Reading an antibody interface with ApaG, edit by edit

The starting design is an antibody Fv that sits against the bacterial protein ApaG, mainly on its strands and an adjoining loop. All structures and binding effects here are computed predictions, not measurements.

Target sequence: MAADHEYSATTRSIMVAVRPFYVDDQSSPEDGQFVFAYRIRIENHGDETVQLRARHWRIIDGLGRLQEVRGAGVVGEQPVLAPGESFEYTSGAPLTTPSGIMGGSYQMESAGGETFEVQIPTFSLDSPHATHTIN

Starting design: VH: EVQLVQSGAEVKKPGESLKISCKGSGYTLTFYFIGWVRQMPGKGLEWMGIIYMGNSDTRYSPSFQGQVTISADKSITTAYLQWSSLKASDTAMYYCARILWYFDDLITHWGQGTLVTVSS VL: DIVMTQTPLSSPVTLGQPASISCRSSQSLLYGDGFHSLYWLQQRPGQPPRLLIYEVDNRDSGVPDRFSGSGAGTDFTLKISRVEAEDVGVYYCMQLDNLLFTFGGGTKVEIK

The two are predicted to dock like this:
């Protein structure tokens, strides 16, 4: 089922899982407005505490246009994850095409002050309005 | 289109209870927050607290902890701000705000405000 | 608690001239790799607040390019390059930490 599809990637024992879905009641296909959401779960399976400091998103829409978004934390937080802890959040993805692709990375900081990137798995944004381009 | 419609202006006496509302339009997923902001006459904005519509988890600003109750009925997309015993110092404009994130960036939508007047 | 201090409290400006609003936080707002959780709101007379600038220098949708933000650490600035009549109102800086928002005291922009 599309609603149960989960993408995952692991970097330095930090697992990132993503469940994307289409938000029908906030979309207006006749006006070219397609709203998606993605639920993220971040799990620390390592042996050191890490803190999420920043994120970087790459978004490619159905016409191949690239959009990049960078910023502090996620959803107003910079979660600190001790070994075995997890954090979940949901955010939206408004597109002007009925489909797209997202991926990116989080910047993490270890307790010792080392920074490193954790990969976000590349995932598709699919709506019931996605069709092949004619021509 | 997201709209937040707040309940109408209130004129109350000290000691009375009050519950004001903030209703969002249409069905939507509940992965957003509703926050409440007080603006006393001629003064700036003060953050009161926030509720997550998904599970009714609340967080209060320290100066408002124990002073008000924030609650929600997600079946009707409505959040509430409630006093058990009003004081004259509660006279203010109260705004609600819908808080969510697009690409993890902050998005806000504001209600029109509810004027609460508390006088003897 | 983080305290946000704005100056000036009032900024009377001749139409078409620039305005500059300063915001200082009691502690650094730096959150990894040069990013800051600092926002600017506009409140026109008789209206609810509106988000203008997010994360220091990014204009929200529909905000004219005469508005710009800058700053780092504890010191931030909102500039209006050429003030128009519709820019009259109160401007607030705001920070967000752990879903707790904190506002500056506000700066009133008015036409003299």
């Amino acid at each position: 089922m599309a609603a149960d599809h989960e993408y995952s990637a692991t970097t330095r024992s930090i697992m990132v899982a993503v469940r994307p879905f289409y938000v029908d009641d906030q979309s207006s296909p006749e006006d070219g407005q397609f709203v998606f959401a993605y639920r993220i779960r971040i799990e620390n399976h390592g042996d050191e505490t890490v803190q999420l400091r920043a994120r970087h998103w790459r978004i490619i829409d159905g016409l191949g246009r690239l959009q990049e978004v960078r910023g502090a934390g996620v959803v107003g937080e910079q979660p600190v994850l001790a070994p075995g802890e997890s954090f979940e959040y949901t955010s939206g993805a408004p597109l002007t095409t009925p489909s797209g692709i997202m991926g990116g990375s989080y910047q993490m900081e270890s307790a010792g002050g080392e920074t490193f990137e954790v990969q976000i798995p590349t995932f598709s944004l699919d709506s019931p309005h996605a069709t092949h381009t004619i021509n | 289109e997201v709209q937040l419609v707040q309940s109408g202006a209130e004129v109350k006496k000290p000691g009375e209870s009050l519950k004001i509302s903030c209703k969002g339009s249409g069905y939507t997923l509940t992965f957003y927050f509703i926050g409440w902001v007080r603006q006393m006459p001629g003064k700036g904005l003060e953050w009161m607290g926030i509720i997550y519509m998904g599970n009714s988890d609340t967080r209060y600003s320290p100066s408002f902890q124990g002073q008000v109750t924030i609650s929600a009925d997600k079946s009707i997309t409505t959040a509430y701000l409630q006093w058990s015993s009003l004081k004259a110092s509660d006279t203010a404009m109260y705004y609600c705000a819908r808080i969510l994130w697009y690409f993890d960036d902050l998005i806000t939508h504001w209600g029109q405000g509810t004027l609460v007047t508390v006088s003897s | 608690d983080i305290v946000m201090t704005q100056t000036p409290l009032s900024s009377p400006v001749t139409l078409g001239q620039p305005a500059s609003i300063s915001c200082r936080s009691s502690q650094s707002l730096l959150y990894g790799d040069g990013f800051h959780s600092l926002y600017w709101l506009q409140q026109r007379p008789g209206q609810p607040p509106r988000l203008l600038i997010y994360e220091v220098d990014n204009r929200d949708s529909g905000v004219p390019d005469r508005f710009s933000g800058s700053g780092a650490g504890t010191d931030f600035t909102l500039k209006i390059s050429r003030v128009e009549a519709e820019d009259v109102g109160v401007y607030y800086c705001m920070q967000l930490d752990n879903l707790l928002f904190t506002f500056g005291g506000g700066t009133k922009v008015e036409i003299k």

Binder residues are marked heavy or light, and numbering runs sequentially along each chain. In CDR-H3, heavy W101 and F103 pair their backbones with target G92, while heavy D104 hydrogen-bonds to target Y38, W57, Y89 and S91. Heavy D105 and light E55 form salt bridges with target R55. Heavy CDR-H1 lies near target F21 to D25, and the light chain follows target R70 to Q78. Each mutant is built on the best design so far, the current lead, and compared with it.

If the binder carried heavy D104S, would its binding get stronger?

Result: No, it is predicted to weaken sharply. Besides making its hydrogen bonds, the aspartate lies against target R55, W57, V74 and Y89. The mutant cannot be placed reliably, but a short, neutral serine probably cannot sustain this network.

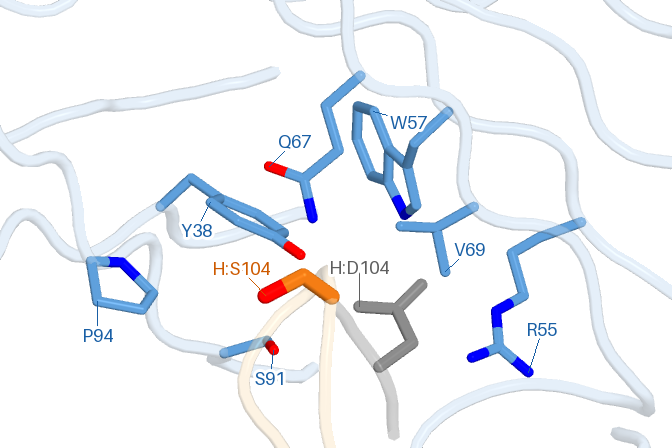
Heavy D104S is overlaid on the earlier pose near target Y38, R55 and W57, with the old side chain gray, the new orange and the target blue. Here and below, any dashes link polar atoms that lie close in one sampled model; the text follows the consensus of the predictions, so the two can differ.

Would heavy D105Y/light E55Y hurt how the binder sticks?

Result: Yes, it is predicted to hurt badly. Both acids pair with target R55, and light E55 also bonds to the backbone of target A72. No dependable structure emerges. Bulky, neutral rings plausibly leave the arginine short of charge partners, though neither edit can be blamed alone.

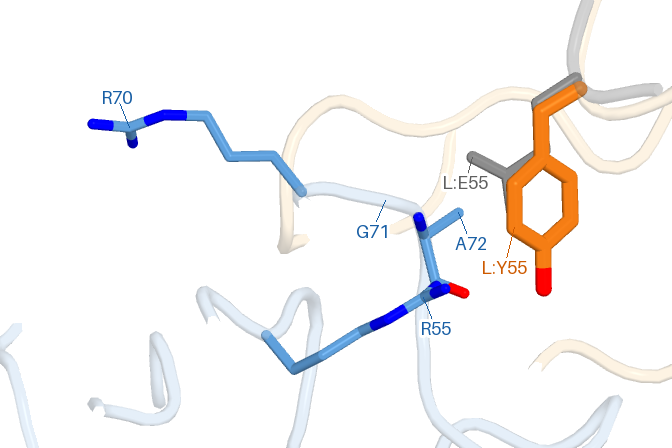
Light E55Y is overlaid on the earlier pose beside target R55, G71 and A72.

Is the light G32S/D33T mutant going to bind worse?

Result: No, about equally in the prediction. Light S32 hydrogen-bonds to target E109, where glycine only grazed the surface. Light T33 trades a backbone hydrogen bond to target Q107 for packing against R53, A54 and Q107. Gains and losses may cancel, and the current lead stays.

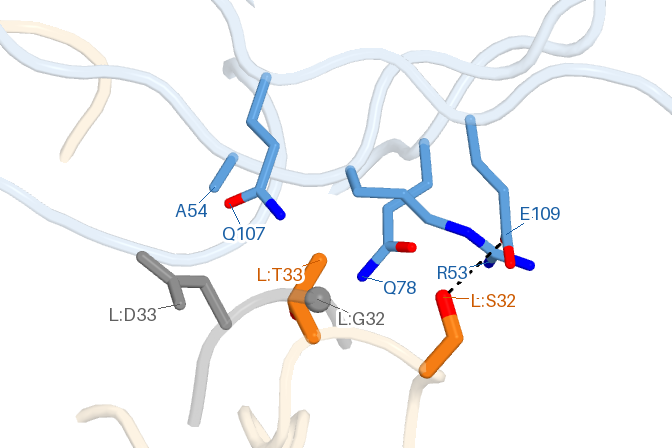
Light G32S/D33T is shown with target R53, Q107 and E109.

Suppose we introduce heavy T28Y/light F35S. What happens to binding?

Result: Predicted binding stays roughly put. Heavy Y28 rests against target D25 in place of a backbone hydrogen bond. Light S35 gives up the ring's contacts with target A54 and R70, keeps G71 and A72, and bonds to the A72 backbone. Neither edit is kept.

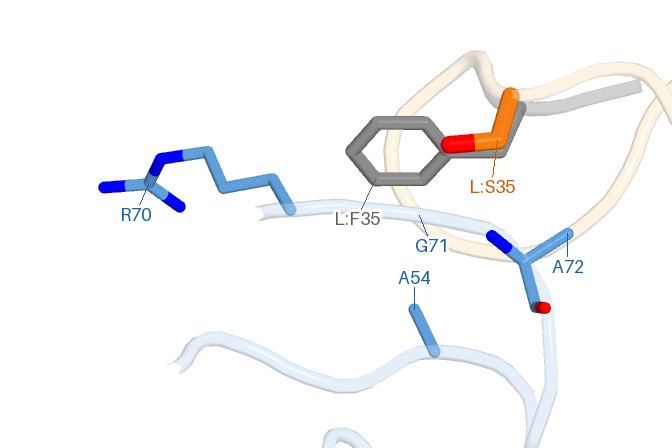
Light F35S is shown with target A54, R70, G71 and A72.

With heavy Y102A/light F35W, would binding get stronger?

Result: No, it is expected to weaken instead. In the current lead, heavy Y102 covers target G92 and P94, and light F35 meets target A54 and R70 to A72. Removing one ring may cost packing and enlarging the other may cause crowding, but the mutant's placement is too uncertain to tell.

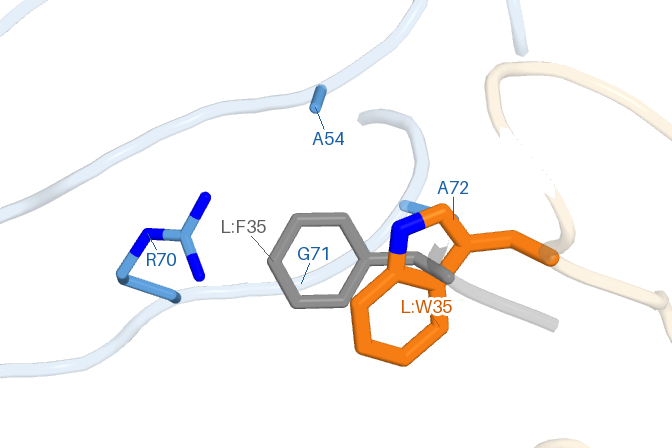
Light F35W appears beside target A54 and R70 to A72.

Would light F35N hurt binding?

Result: Yes, the predicted loss is large. No trustworthy pose shows what replaces the ring's packing. A polar amide may lack good partners around target G71 and A72, although polarity alone is a doubtful explanation, since serine is tolerated here alongside heavy T28Y.

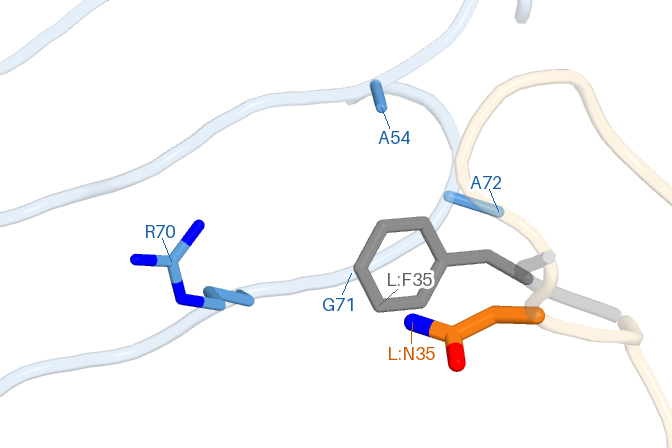
Light F35N is drawn against target A54 and R70 to A72.

Is heavy F103L/light N98T going to bind worse?

Result: Yes, worse, as modelled. Heavy F103 sits in a hydrophobic patch of target I59, V69, A93, P94 and M102, which leucine may fill less well. Light N98 pairs backbones with target G76. With two edits and no reliable structure, the cause stays open.

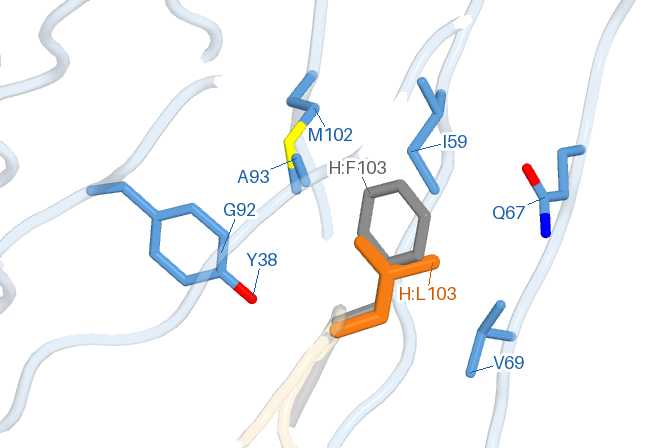
Heavy F103L is shown among target I59, V69, A93 and M102.

Say we introduce light F35V. What happens to binding?

Result: Predicted binding increases greatly, and this mutant becomes the current lead. Valine lets go of target A54 but still touches R70, G71 and A72. Heavy W101 gains packing with target G76 and S91, and light Y31 gains a hydrogen bond to target Q78. A compact, nonpolar side chain may let neighboring loops settle while supplying hydrophobic contact that serine and asparagine cannot.

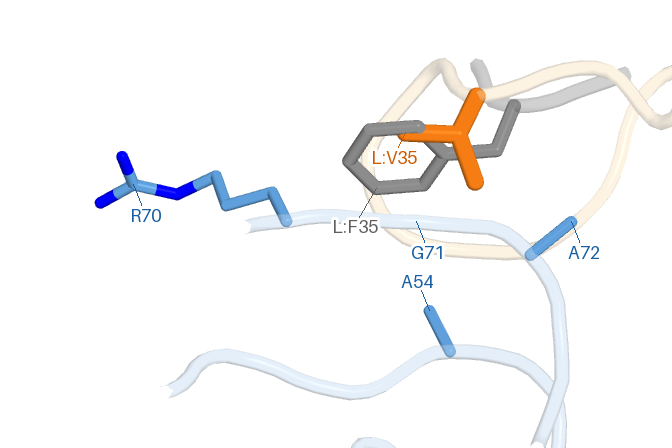
Light F35V is shown with target A54, R70, G71 and A72.

If the binder carried heavy R59N/light L99T, would it hold more tightly?

Result: No, it is predicted to hold far more weakly. In the current lead, heavy R59 forms a salt bridge with target E77, and light L99 lies against E77 while pairing backbones with target G76. The asparagine makes no lasting contact, the threonine only brushes E77, and light D97 loses a hydrogen bond to target Q78. A looser grip on this loop is the likely cause.

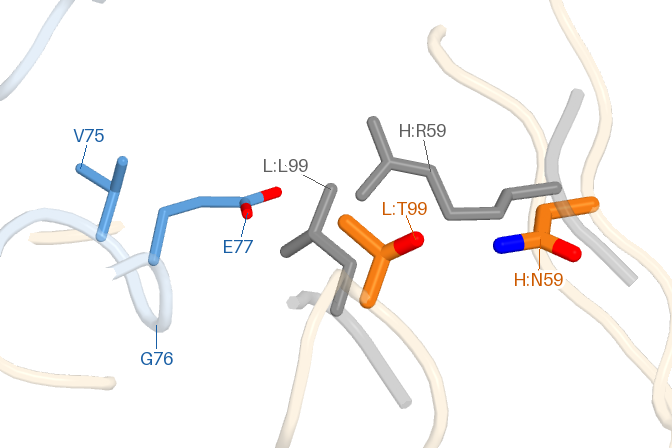
Heavy R59N/light L99T appears beside target V75, G76 and E77.

Would heavy W101L/Y102T hurt how the binder sticks?

Result: Yes, it is expected to hurt a great deal. Heavy L101 keeps the backbone hydrogen bonds but loses target G76, while heavy T102 keeps target P94 and loses G92. The bond from heavy T28 to target D25 also goes. Backbone pairing seems insufficient without the rings' broad surfaces.

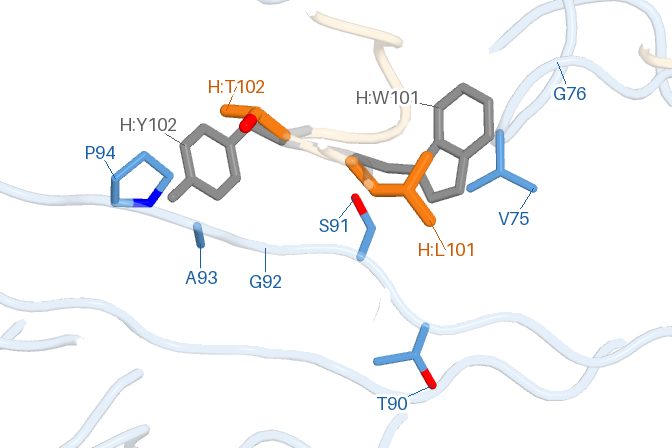
Heavy W101L/Y102T is shown with target V75, G76, G92 and P94.

Is light S37Y/L99Q going to bind worse?

Result: Yes, far worse in the prediction. Light S37 just reaches target A72, so tyrosine may not fit, and glutamine may lose the packing of light L99 against target E77. Both ideas are tentative because the mutant has no convincing placement.

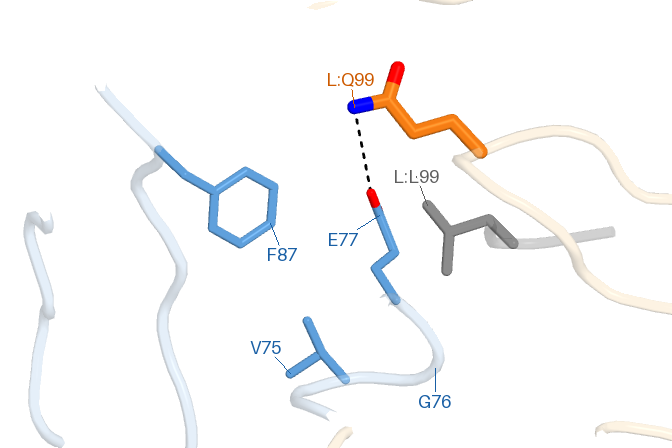
Light L99Q is drawn near target V75, G76 and E77.

Suppose we introduce heavy W101F. What happens to binding?

Result: Computed binding decreases. Phenylalanine preserves the backbone hydrogen bonds and the contacts with target V75 and G76, but no longer packs against S91. Tryptophan's larger ring system appears to span this surface better.

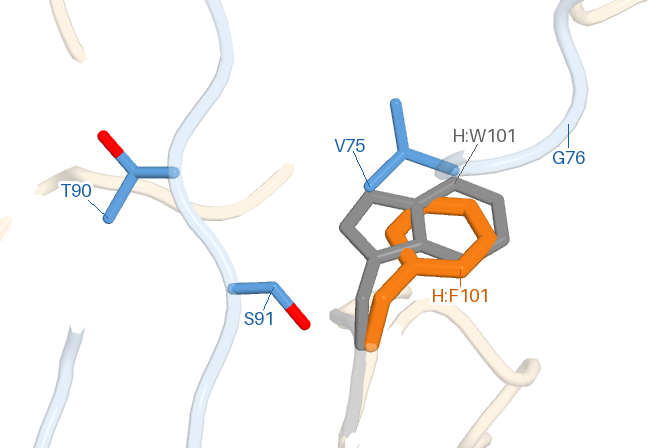
Heavy W101F is shown with target V75, G76 and S91.

With heavy G54E/light L96I, would binding get stronger?

Result: Yes, it is predicted to strengthen, and both edits join the current lead. Heavy E54 forms a salt bridge with target R39, where glycine had no stable contact. Light I96 touches target G76 as leucine did. Light N98 gains a hydrogen bond to the backbone of target Q78, while light D97 loses its bond to that residue. The new charge pair is a plausible contributor, but neither edit is tested alone.

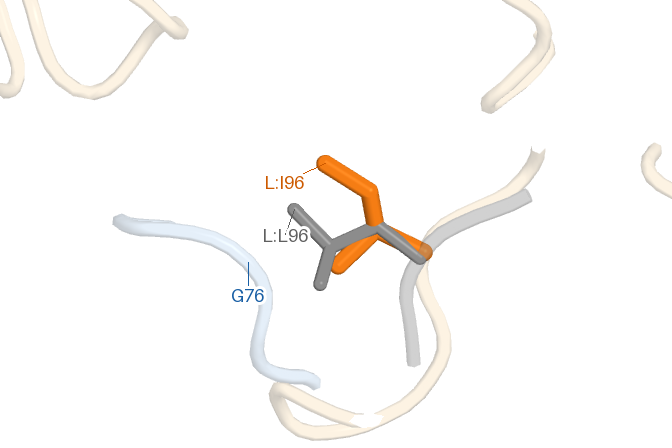
Light L96I appears beside target G76.

Would heavy F31W hurt binding?

Result: Yes, the predicted damage is severe. Tryptophan keeps target A37 and T90 and exchanges F21 for S91 and G92. Heavy T28 gains packing with target D25, but heavy L29 slips off target V23 and D25, and heavy D104 stops packing against target W57. In this setting, the larger ring may displace its neighbors.

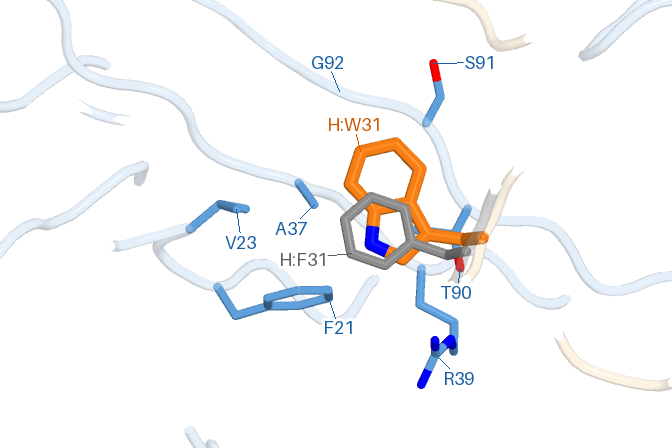
Heavy F31W is shown among target F21, A37, T90 and S91.

Is heavy Y27H going to bind worse?

Result: Yes, worse, as modelled. Histidine rests against target Q26, which tyrosine only skimmed, and light E55 gains a bond to the backbone of target A72. However, heavy L29 leaves target D25, and heavy D104 loses a backbone pairing with target V75. These mixed changes do not clearly explain the decline.

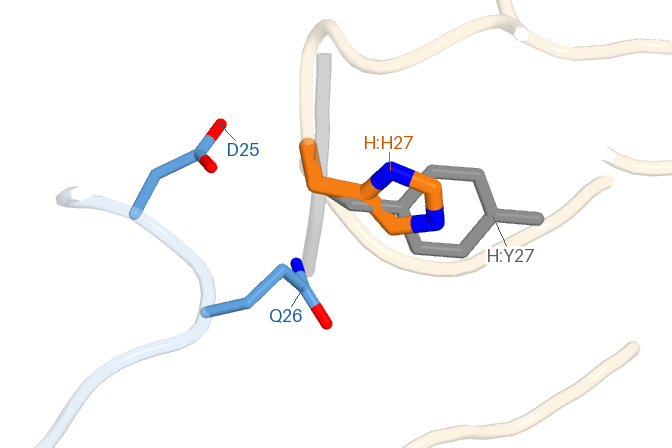
Heavy Y27H is drawn beside target D25 and Q26.

Say we introduce heavy F31W/F33Y. What happens to binding?

Result: Predicted binding increases, and the pair is carried forward. Heavy W31 touches the same residues as in the single mutant, and heavy Y33 just brushes target E77, where phenylalanine had no consistent contact. New packing joins heavy T28 to target D25, heavy Y102 to target V35 and light E55 to target G71. Heavy L29 again leaves target V23 and D25, and heavy D104 loses its pairing with target V75. Since heavy F31W alone fares badly, heavy F33Y makes the difference in this combination, though its faint contact does not explain how.

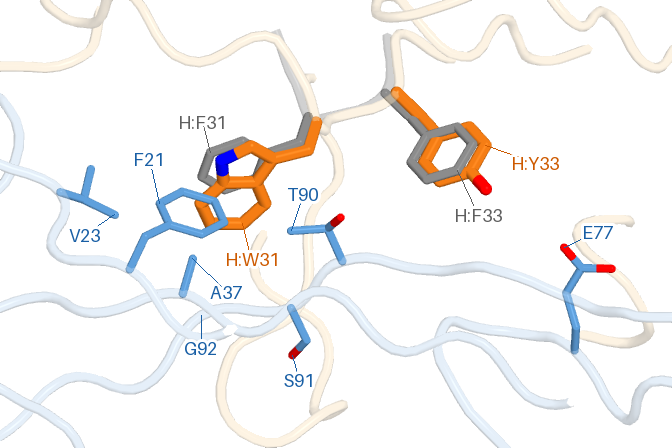
Heavy F31W/F33Y is shown with target A37, E77, T90 and S91.

If the binder carried light Y31W/L99N, would its binding get stronger?

Result: No, it is expected to weaken instead. Light W31 extends its packing from target A72 and Q78 to G73, G76 and E77. Light N99 replaces leucine's packing with hydrogen bonds to target E77 and the V75 backbone. Meanwhile, heavy Y102 and D104 lose packing with target V35 and W57 respectively, and light N98 loses its bond to target Q78. The local gains may come at the expense of the wider fit.

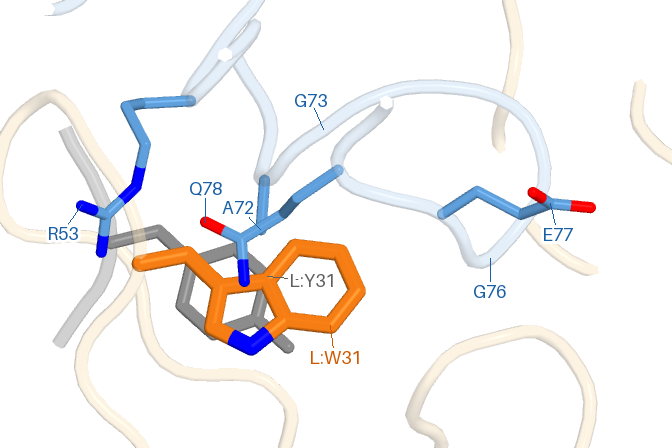
Light Y31W appears among target A72, G73, G76, E77 and Q78.

The best design overall carries heavy F31W/F33Y/G54E and light F35V/L96I. It is predicted to bind far better than the start, and its interface is modelled with confidence.

Final design: VH: EVQLVQSGAEVKKPGESLKISCKGSGYTLTWYYIGWVRQMPGKGLEWMGIIYMENSDTRYSPSFQGQVTISADKSITTAYLQWSSLKASDTAMYYCARILWYFDDLITHWGQGTLVTVSS VL: DIVMTQTPLSSPVTLGQPASISCRSSQSLLYGDGVHSLYWLQQRPGQPPRLLIYEVDNRDSGVPDRFSGSGAGTDFTLKISRVEAEDVGVYYCMQIDNLLFTFGGGTKVEIK

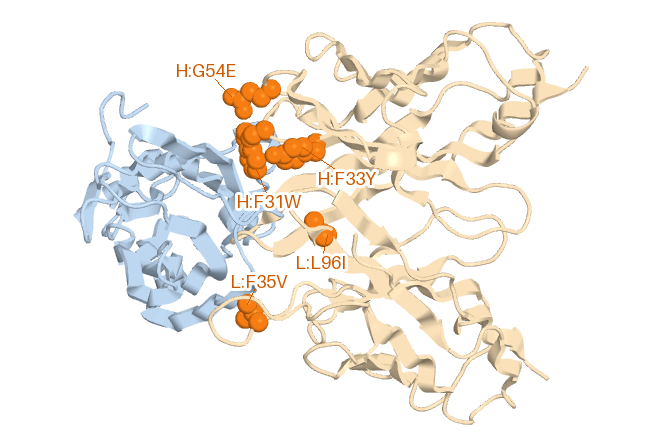
The whole final complex shows the target in pale blue and the binder in pale orange, with side chains that differ from the start as orange spheres.

Against ApaG, the predictions favor an aromatic and acidic CDR-H3. That means tryptophan at heavy 101 over target V75 and G76, and aspartate at heavy 104 among target Y38, R55, W57 and Y89. Paired edits also argue for keeping the rings of heavy Y102 and F103. Around this core, the favored designs match charges: heavy D105 and light E55 with target R55, heavy R59 with target E77, and heavy E54 with target R39.

On the light chain, the predictions favor compact, nonpolar valine at 35 and retaining leucine at 99, although every replacement of that leucine comes with a second edit. They disfavor shrinking the CDR-H3 rings, removing the acids around target R55, asparagine at light 35, and tryptophan at heavy 31 without tyrosine at heavy 33.